The target is a type VI secretion protein from Corallococcus.

Target sequence: MNCRLRLRRRPLAICVLALTLTSCVSSGTGLKVQIRLRPDANDNSPVPLSLLLVYDQTVLEQLLAVGATQWFVGREQFLRDHAADVHEEFYELVPDQSLPEFRRYVPAHTAGGLVFVGYSAEGEHRYRFDPKRALQLEVRANHLCLTQPELQGDCHEP

Starting binder sequence: MKKYKFVIFYYYPEDDPDDLRSYTYESKKLMTINEAKKVIKEEEKELKENGFVLFYARLRKEK

Folding the sequences together gives this model.
Amino acid sequence: MNCRLRLRRRPLAICVLALTLTSCVSSGTGLKVQIRLRPDANDNSPVPLSLLLVYDQTVLEQLLAVGATQWFVGREQFLRDHAADVHEEFYELVPDQSLPEFRRYVPAHTAGGLVFVGYSAEGEHRYRFDPKRALQLEVRANHLCLTQPELQGDCHEP
Amino acid sequence: MKKYKFVIFYYYPEDDPDDLRSYTYESKKLMTINEAKKVIKEEEKELKENGFVLFYARLRKEK
């Protein structure tokens, strides 16, 4: 997560200085993400994957009724209509890759996290996660194994 | 068999990992998914020899 000093743009005469116990002024956290694809991921086929941070509870509730097939068909229009409500990372991955761990900024008001995986196999392939905890994803042949520290993982066969 | 067009994202370990670099690789011949995986591993090896880390290879959709 990159920290920025935002209070330097326009000093007002009455502005109370925010000191200082941190070198970073941030209202959110860093989400650690690890993604690994098995050699047989999506039955050895390219894997569409969307990682979502959802900032609006009503939008989150809408998306909890949406399966991956519907998501990938409609995602571009949805993102245009909800640009302020959702951050999406879209990947179309080749099997047998292990992405280096990376971080994403999670604002404090984030309502939830979702992963959609474009499996050919039957299933909703929508996976909810807690955006305040590290996220480990393993893309298996027909399902996603999603694990987070101190939570039970979601590695069920569909 | 398909033609594959990848965007390869990579970074130098001393740089900010959020500041990714990228290039496009486009296959000249039709290839299987297994051949595409092999190309990605070969690109990763070449990046490592030049001091970089491959972040991931993304497919670009044809049409």

All structures and effects described here come from computational prediction, and none has been confirmed by experiment.

## Mutant 1: D19V

Q: The starting binder is the first reference, the best design so far. Its loop residue Asp19 has no lasting contact with the target. What does D19V do?

A: The replacement is predicted to be neutral, and the reference stays. Val19 makes no lasting contact either, so the lost charge seems to matter little here.

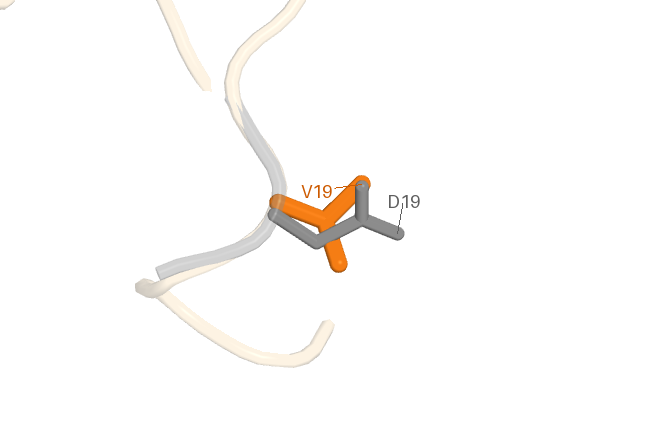
D19V is shown with the old side chain in gray and the new in orange; target residues, blue in the close-ups, are too distant to appear here. Here and below, any dashes link polar atoms that lie close in one sampled model; the text follows the consensus of the predictions, so the two can differ.

## Mutant 2: I33A

Q: Ile33, in the binder's helix, packs against target Pro46. How does I33A fare?

A: It underperforms badly in silico and is dropped. The model cannot place the binder with confidence, perhaps because a methyl group is too small to cover the nonpolar proline ring.

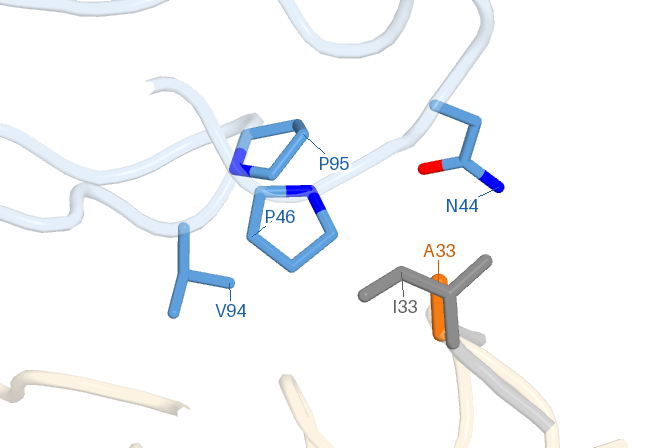
I33A with target Asn44, Pro46, Val94 and Pro95.

## Mutant 3: Y11L

Q: Tyr11, in the binder's first strand, only grazes target Pro100. What follows from Y11L?

A: Predicted affinity is about unchanged, and Tyr11 is kept. Leu11 has no stable contact with the target, suggesting that the tyrosine's light touch contributes little at this stage.

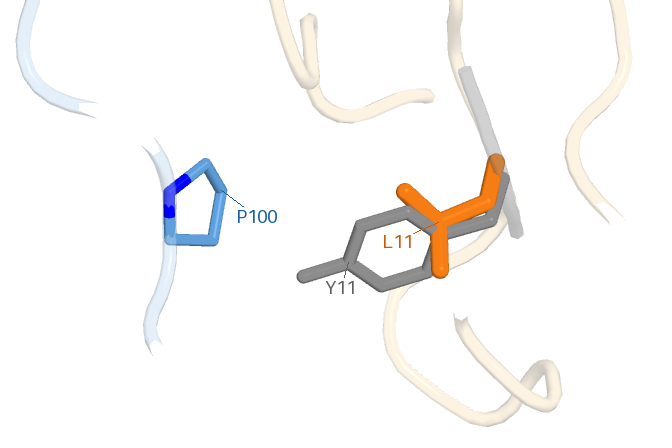
Y11L with target Pro100.

## Mutant 4: F9E

Q: Phe9, also in the binder's first strand, has no persistent target contact. What is the effect of F9E?

A: Predicted affinity increases greatly, and this mutant becomes the reference. Glu9 makes no persistent contact either, but other binder residues adjust. Ala57 gains packing and a backbone-to-backbone hydrogen bond with target Val94, Tyr4 packs on target Pro46, and Leu59 loses its packing on Val94. The benefit is probably indirect, through closer pairing of the binder's third strand with the target, though the contacts do not show why glutamate brings this about.

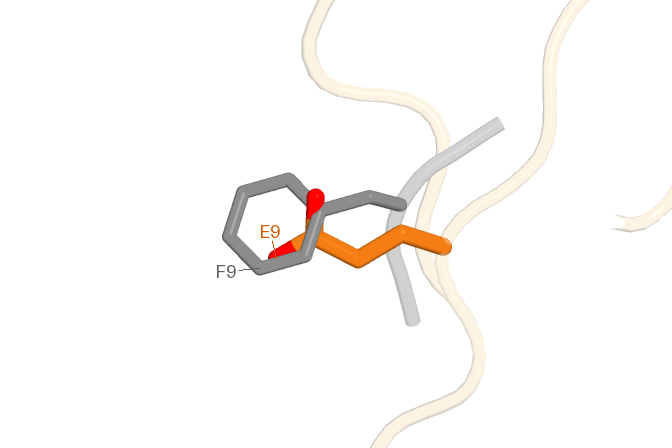
F9E, with no target residue near enough to draw.

## Mutant 5: R58T

Q: Arg58, in the binder's third strand, brushes target Glu92 and Val94. How does R58T compare with the new reference?

A: It ranks about level and is not adopted. Thr58 packs on target Glu92, while binder Leu59 trades that residue for Val94 and binder Val53 picks up target Pro100. Threonine suits a strand, and the positive charge appears dispensable despite the nearby glutamate.

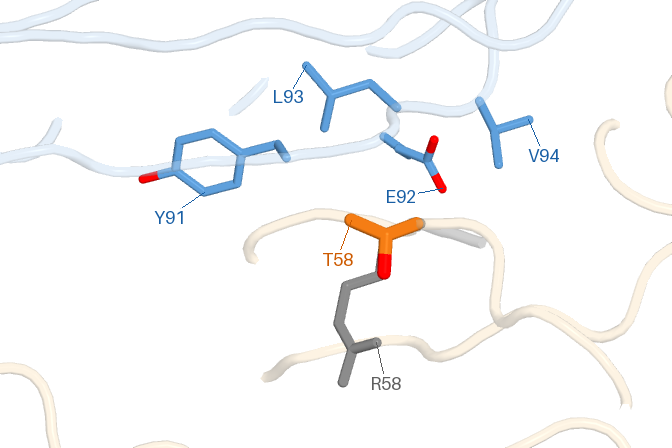
R58T with target Tyr91, Glu92, Leu93 and Val94.

## Mutant 6: L54F + A57E

Q: In the binder's third strand, Leu54 lightly touches target Gln97 and Pro100. Ala57 packs on target Val94 and hydrogen-bonds through its backbone to Val94 and Gln97. What does L54F + A57E do?

A: The pair is expected to reduce affinity sharply and is discarded. Phe54 packs on target Pro100, but Glu57 loses the alanine's contacts and only skims target Glu92. Binder Tyr56 also leaves target Leu93. A larger, charged side chain at 57 plausibly disrupts the strand pairing, although neither replacement is tested alone.

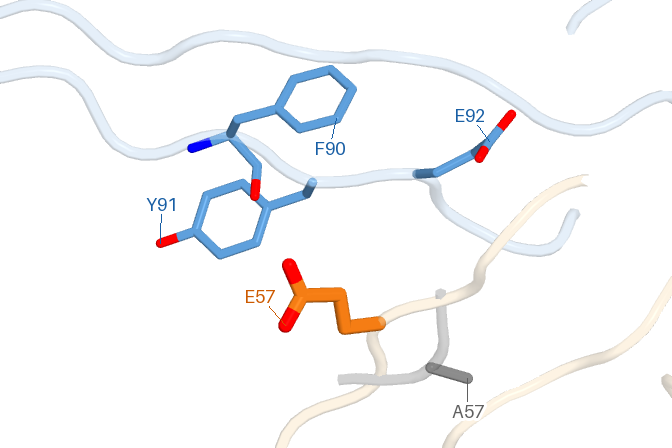
A57E with target Phe90, Tyr91 and Glu92, the old binder overlaid on the new pose.

## Mutant 7: R58P

Q: Binder Arg58 still makes only glancing contact with target Glu92 and Val94. What happens with R58P?

A: This mutant ranks far worse, so the arginine stays. Pro58 grazes target Glu92. Next to it, binder Ala57 loses its packing and backbone hydrogen bond with target Val94, though binder Leu59 regains contact there. Since threonine is tolerated, the likely trouble is the backbone: proline lacks an amide hydrogen and distorts a regular strand.

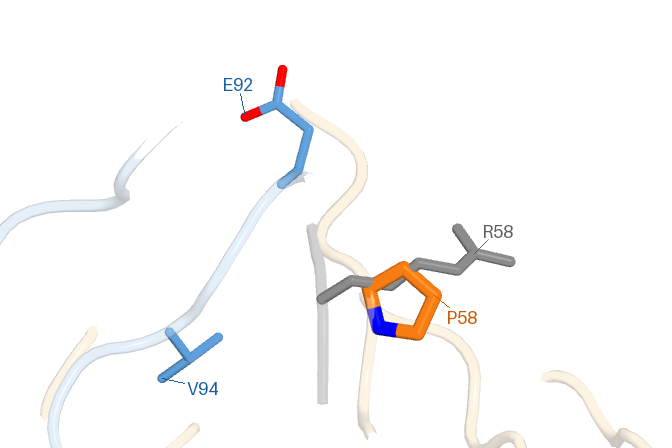
R58P with target Glu92 and Val94.

## Mutant 8: I33R + K61H

Q: Binder Ile33 now packs against target Asn44, Pro46 and Pro95, and the binder's loop residue Lys61 rests on target Phe90. How does I33R + K61H perform?

A: It is predicted to be strongly deleterious and is set aside. The binder adopts a different pose, in which neither new residue holds on to the target. A long, charged arginine probably suits the proline-rich patch poorly, but His61 may share the blame.

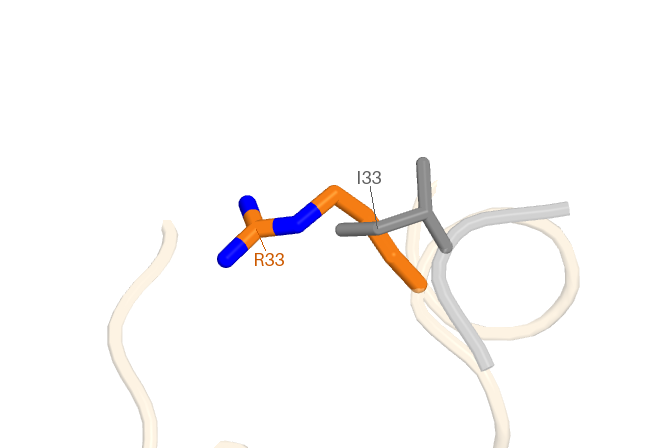
I33R, with the old binder overlaid on the new pose and no target residue within drawing range.

## Mutant 9: K37W + I40Y

Q: In the binder's helix, Lys37 hydrogen-bonds to target Asn44 and the backbone of Pro39, and packs on Pro95 and Asp96. Binder Ile40 packs on target Val94. What comes of K37W + I40Y?

A: Predicted affinity decreases steeply, and the reference is unchanged. No reliable pose emerges. Two bulky rings may crowd the helix face, and tryptophan is unlikely to reproduce the lysine's hydrogen bonds, but this mutant cannot separate those effects.

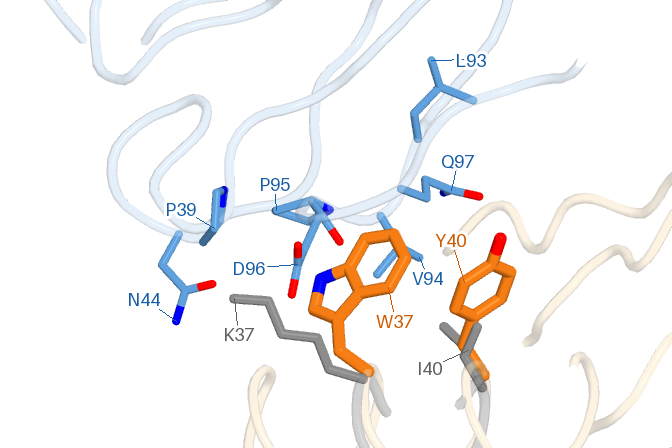
K37W + I40Y overlaid on the earlier pose, with target Pro39, Asn44 and Leu93 through Gln97.

## Mutant 10: K37Y

Q: Binder Lys37 reaches target Pro39, Asn44, Pro95 and Asp96. What does K37Y do by itself?

A: It ranks much worse and is dropped, again without a dependable pose. Replacing this lysine is thus enough for a large predicted loss. Its slim, flexible chain can lie along target Pro95 while its amino group donates hydrogen bonds, a combination that rigid aromatic side chains probably cannot match.

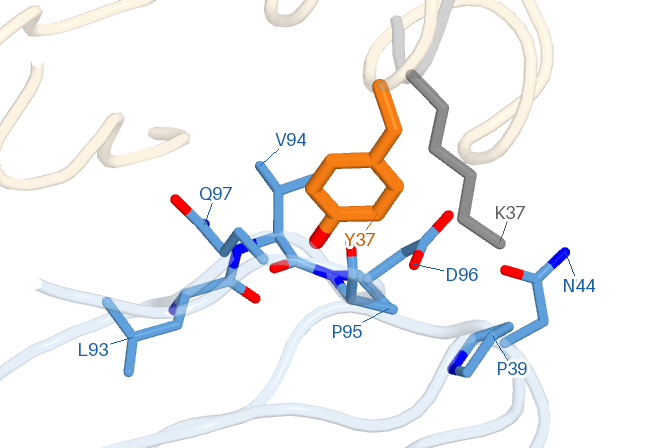
K37Y overlaid on the earlier pose, with target Pro39, Asn44 and Leu93 through Gln97.

## Mutant 11: E43S

Q: Glu43 lies in the binder's helix without steadily touching the target. What is expected of E43S?

A: It outperforms the reference in silico and takes its place, carrying F9E along. Ser43 forms no steady contact either, so the contacts leave the gain unexplained.

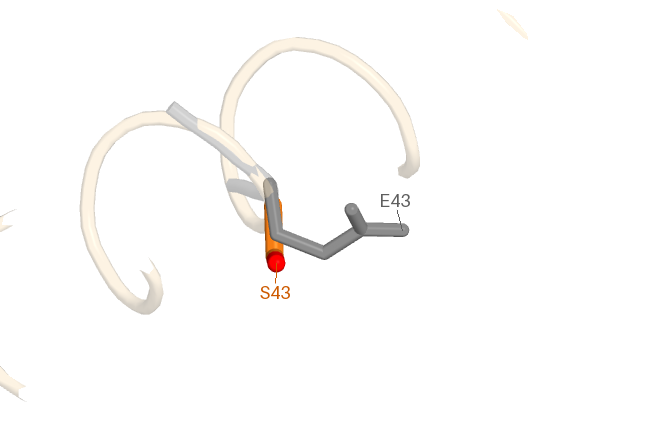
E43S, with no target residue close enough to show.

## Mutant 12: Y4L + K41Q

Q: The binder's loop residue Tyr4 packs on target Pro46, and its helix residue Lys41 currently just touches target Asp96. How does Y4L + K41Q rank?

A: It ranks far worse and is not kept. Leu4 scarcely reaches Pro46, and Gln41 only brushes Asp96. The mutant gives up both an aromatic ring against proline and a positive charge near aspartate, and either could contribute.

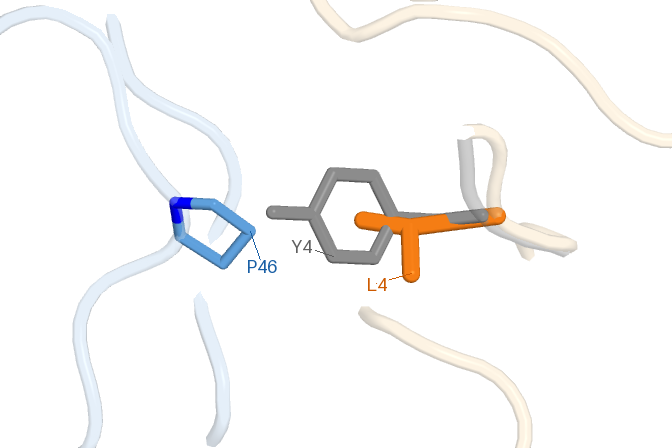
Y4L with target Pro46.

## Mutant 13: I40T + Y56L

Q: Ile40 in the binder's helix packs on target Val94, and Tyr56 in its third strand lies against target Tyr91, Leu93 and Leu99. What does I40T + Y56L do?

A: The pair is expected to enhance affinity and becomes the reference, alongside F9E and E43S. Leu56 keeps the tyrosine's hydrophobic partners, while Thr40 packs on target Gln97. Binder Tyr11, Ile33 and Ala36 gain packing on target Pro100, Ser45 and Val94, respectively, while binder Lys37 and Leu59 lose theirs on target Asp96 and Glu92. Smaller side chains may let the surfaces settle together, but neither replacement can be credited alone.

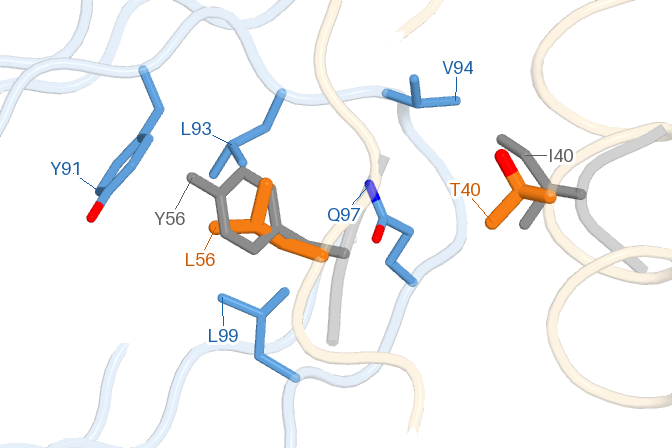
I40T + Y56L with target Tyr91, Leu93, Val94, Gln97 and Leu99.

## Mutant 14: D19V

Q: The binder's loop residue Asp19 still has no lasting target contact. How does D19V fare on the present reference?

A: It is predicted to be highly deleterious, yielding no trustworthy pose, and Asp19 stays. The same replacement is neutral in the starting binder, and the contacts do not explain the difference. A result on one sequence evidently need not transfer to a close relative.

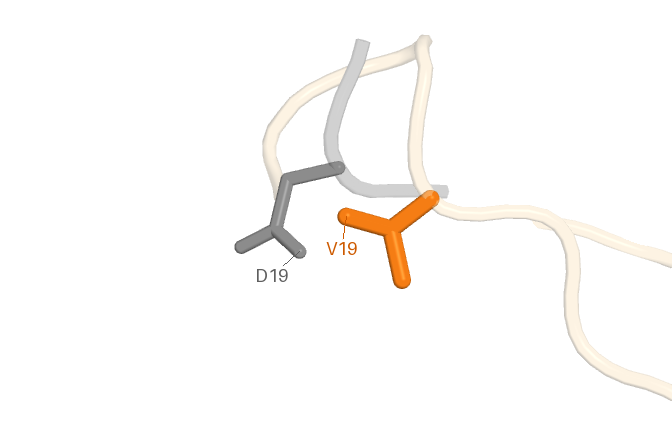
D19V overlaid on the earlier pose, with no target residue near enough to draw.

## Mutant 15: P17V + I33T

Q: The binder's loop residue Pro17 makes no stable target contact, while its Ile33 packs on target Asn44, Ser45, Pro46 and Pro95. What follows from P17V + I33T?

A: Predicted affinity decreases, and the reference stands. Thr33 retains Asn44 and Pro95 but loses Ser45 and Pro46, and Val17 grazes target Glu101 and Phe102. Binder Arg58 gains a hydrogen bond to the backbone of target Phe90 and packing on Tyr91, and binder Arg60 meets target Glu92. The cost could come from reduced packing at 33 or from a looser loop without its proline.

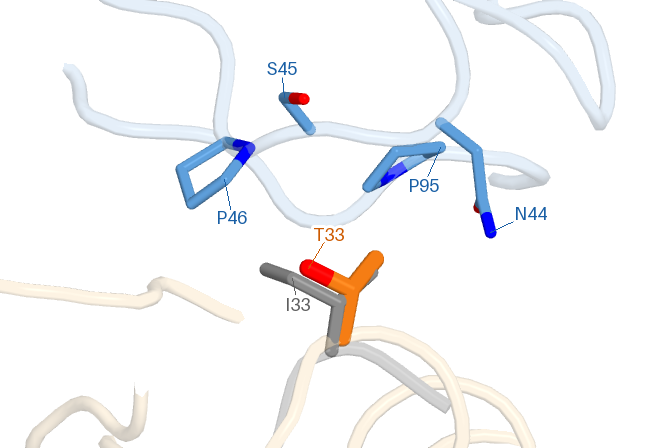
I33T with target Asn44, Ser45, Pro46 and Pro95.

## Mutant 16: D18S

Q: Asp18, in a binder loop, makes faint contact with target Arg103. What is the effect of D18S?

A: It is predicted to be neutral and is not carried forward. Ser18 packs on Arg103 and binder Pro17 on target Phe102, while binder Thr40 and Val53 lose target Gln97 and Pro100. These shifts may cancel, and the negative charge at 18 seems unnecessary.

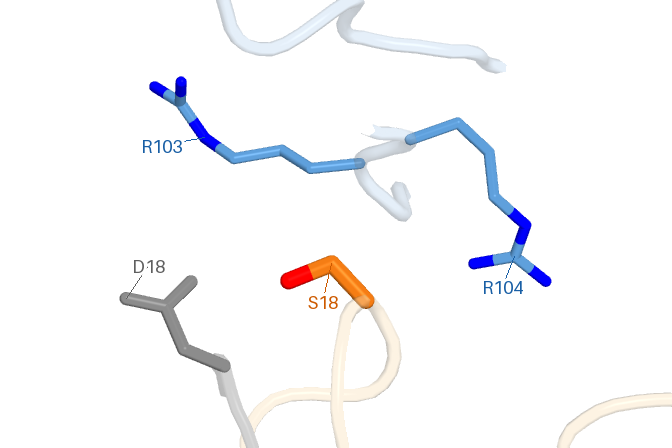
D18S with target Arg103 and Arg104, the old binder overlaid on the new pose.

## Mutant 17: Y4L

Q: Binder Tyr4 continues to pack against target Pro46. What does Y4L do alone?

A: It underperforms in silico, so Tyr4 remains. Leu4 hardly touches Pro46, and new packing of binder Arg58 on target Glu92 does not compensate. A broad aromatic ring probably covers the proline better. The larger drop in mutant 12 hints that K41Q also costs something, although the references differ.

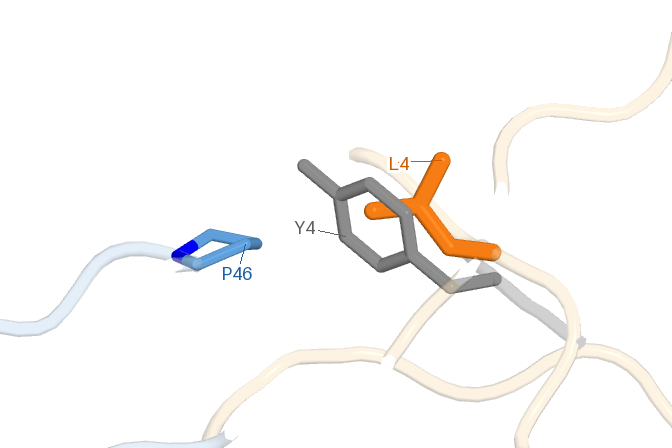
Y4L with target Pro46.

## Mutant 18: F55G

Q: Phe55, in the binder's third strand, packs on target Pro100 and Phe102. How does F55G perform?

A: It is expected to reduce affinity greatly and is discarded. Gly55 only skims target Leu99 and Pro100, and binder Thr40 loses target Gln97. Removing the ring probably exposes a hydrophobic patch, and glycine may also loosen the strand.

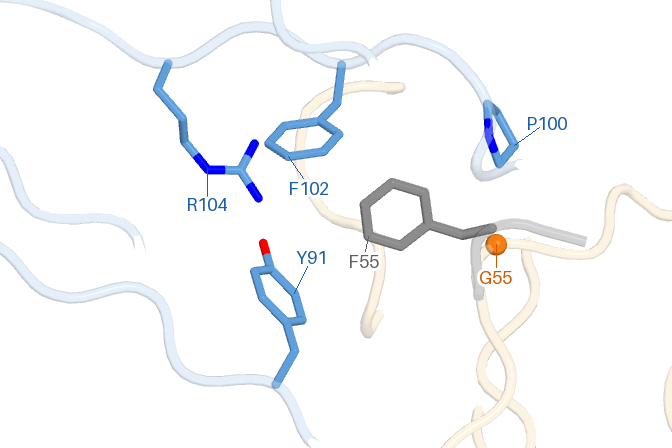
F55G with target Tyr91, Pro100, Phe102 and Arg104.

## Mutant 19: D18L + I33T

Q: Binder Asp18 brushes target Arg103, and binder Ile33 covers target Asn44, Ser45, Pro46 and Pro95. How does D18L + I33T compare?

A: It ranks about the same, and the reference is retained. Leu18 has no lasting contact. Thr33 again packs only on Asn44 and Pro95, but now hydrogen-bonds to the Asn44 backbone, while binder Arg58 again bonds to the backbone of target Phe90 and packs on Tyr91. The added hydrogen bond at 33 may offset lost packing. Threonine can evidently be tolerated there, so the loss in mutant 15 cannot simply be assigned to it.

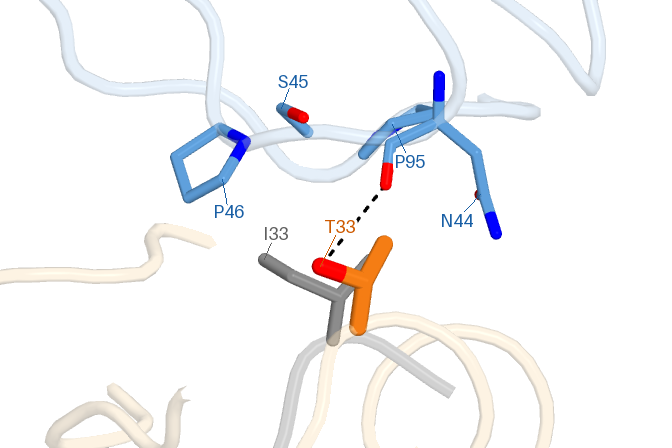
I33T with target Asn44, Ser45, Pro46 and Pro95.

## What the target wants

The best design is mutant 13, carrying F9E + I40T + E43S + Y56L. It ranks far better than the starting binder, and its interface is predicted with confidence.

Final binder sequence: MKKYKFVIEYYYPEDDPDDLRSYTYESKKLMTINEAKKVTKESEKELKENGFVLFLARLRKEK

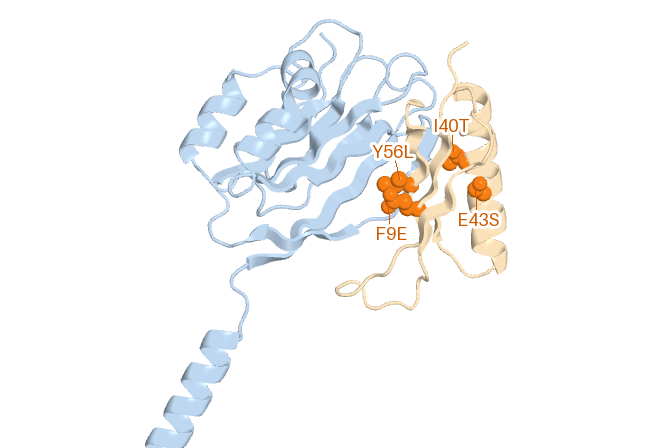
The final complex, with the target in pale blue, the binder in pale orange and the side chains that differ from the start as orange spheres.

The predictions favor a binder strand paired with the target's backbone, through Ala57 to target Val94 and Leu59 to target Glu92. Along that strand they favor a large hydrophobic ring at 55 against target Pro100 and Phe102, a hydrophobic residue such as leucine at 56 against target Tyr91, Leu93 and Leu99, and probably a small side chain at 57. Position 58 accepts arginine or threonine.

On the binder's helix, they favor a branched residue at 33, with isoleucine covering target Pro46 and Pro95, and lysine at 37 to hydrogen-bond with target Pro39 and Asn44. Binder Asn34 also bonds to Asn44, and binder Lys41 forms a salt bridge with target Asp96, though neither is tested alone. Threonine at 40 is favored in combination with Leu56, and tyrosine at 4 helps cover target Pro46. Away from the interface, binder Glu9 and Ser43 are predicted to be beneficial for reasons that remain unclear.

The predictions disfavor alanine at binder position 33, aromatics at 37, glycine at 55, proline at 58, leucine at 4 and, in the final sequence, valine at 19. Arginine at 33 and glutamate at 57 are also suspect, though each appears only alongside another replacement.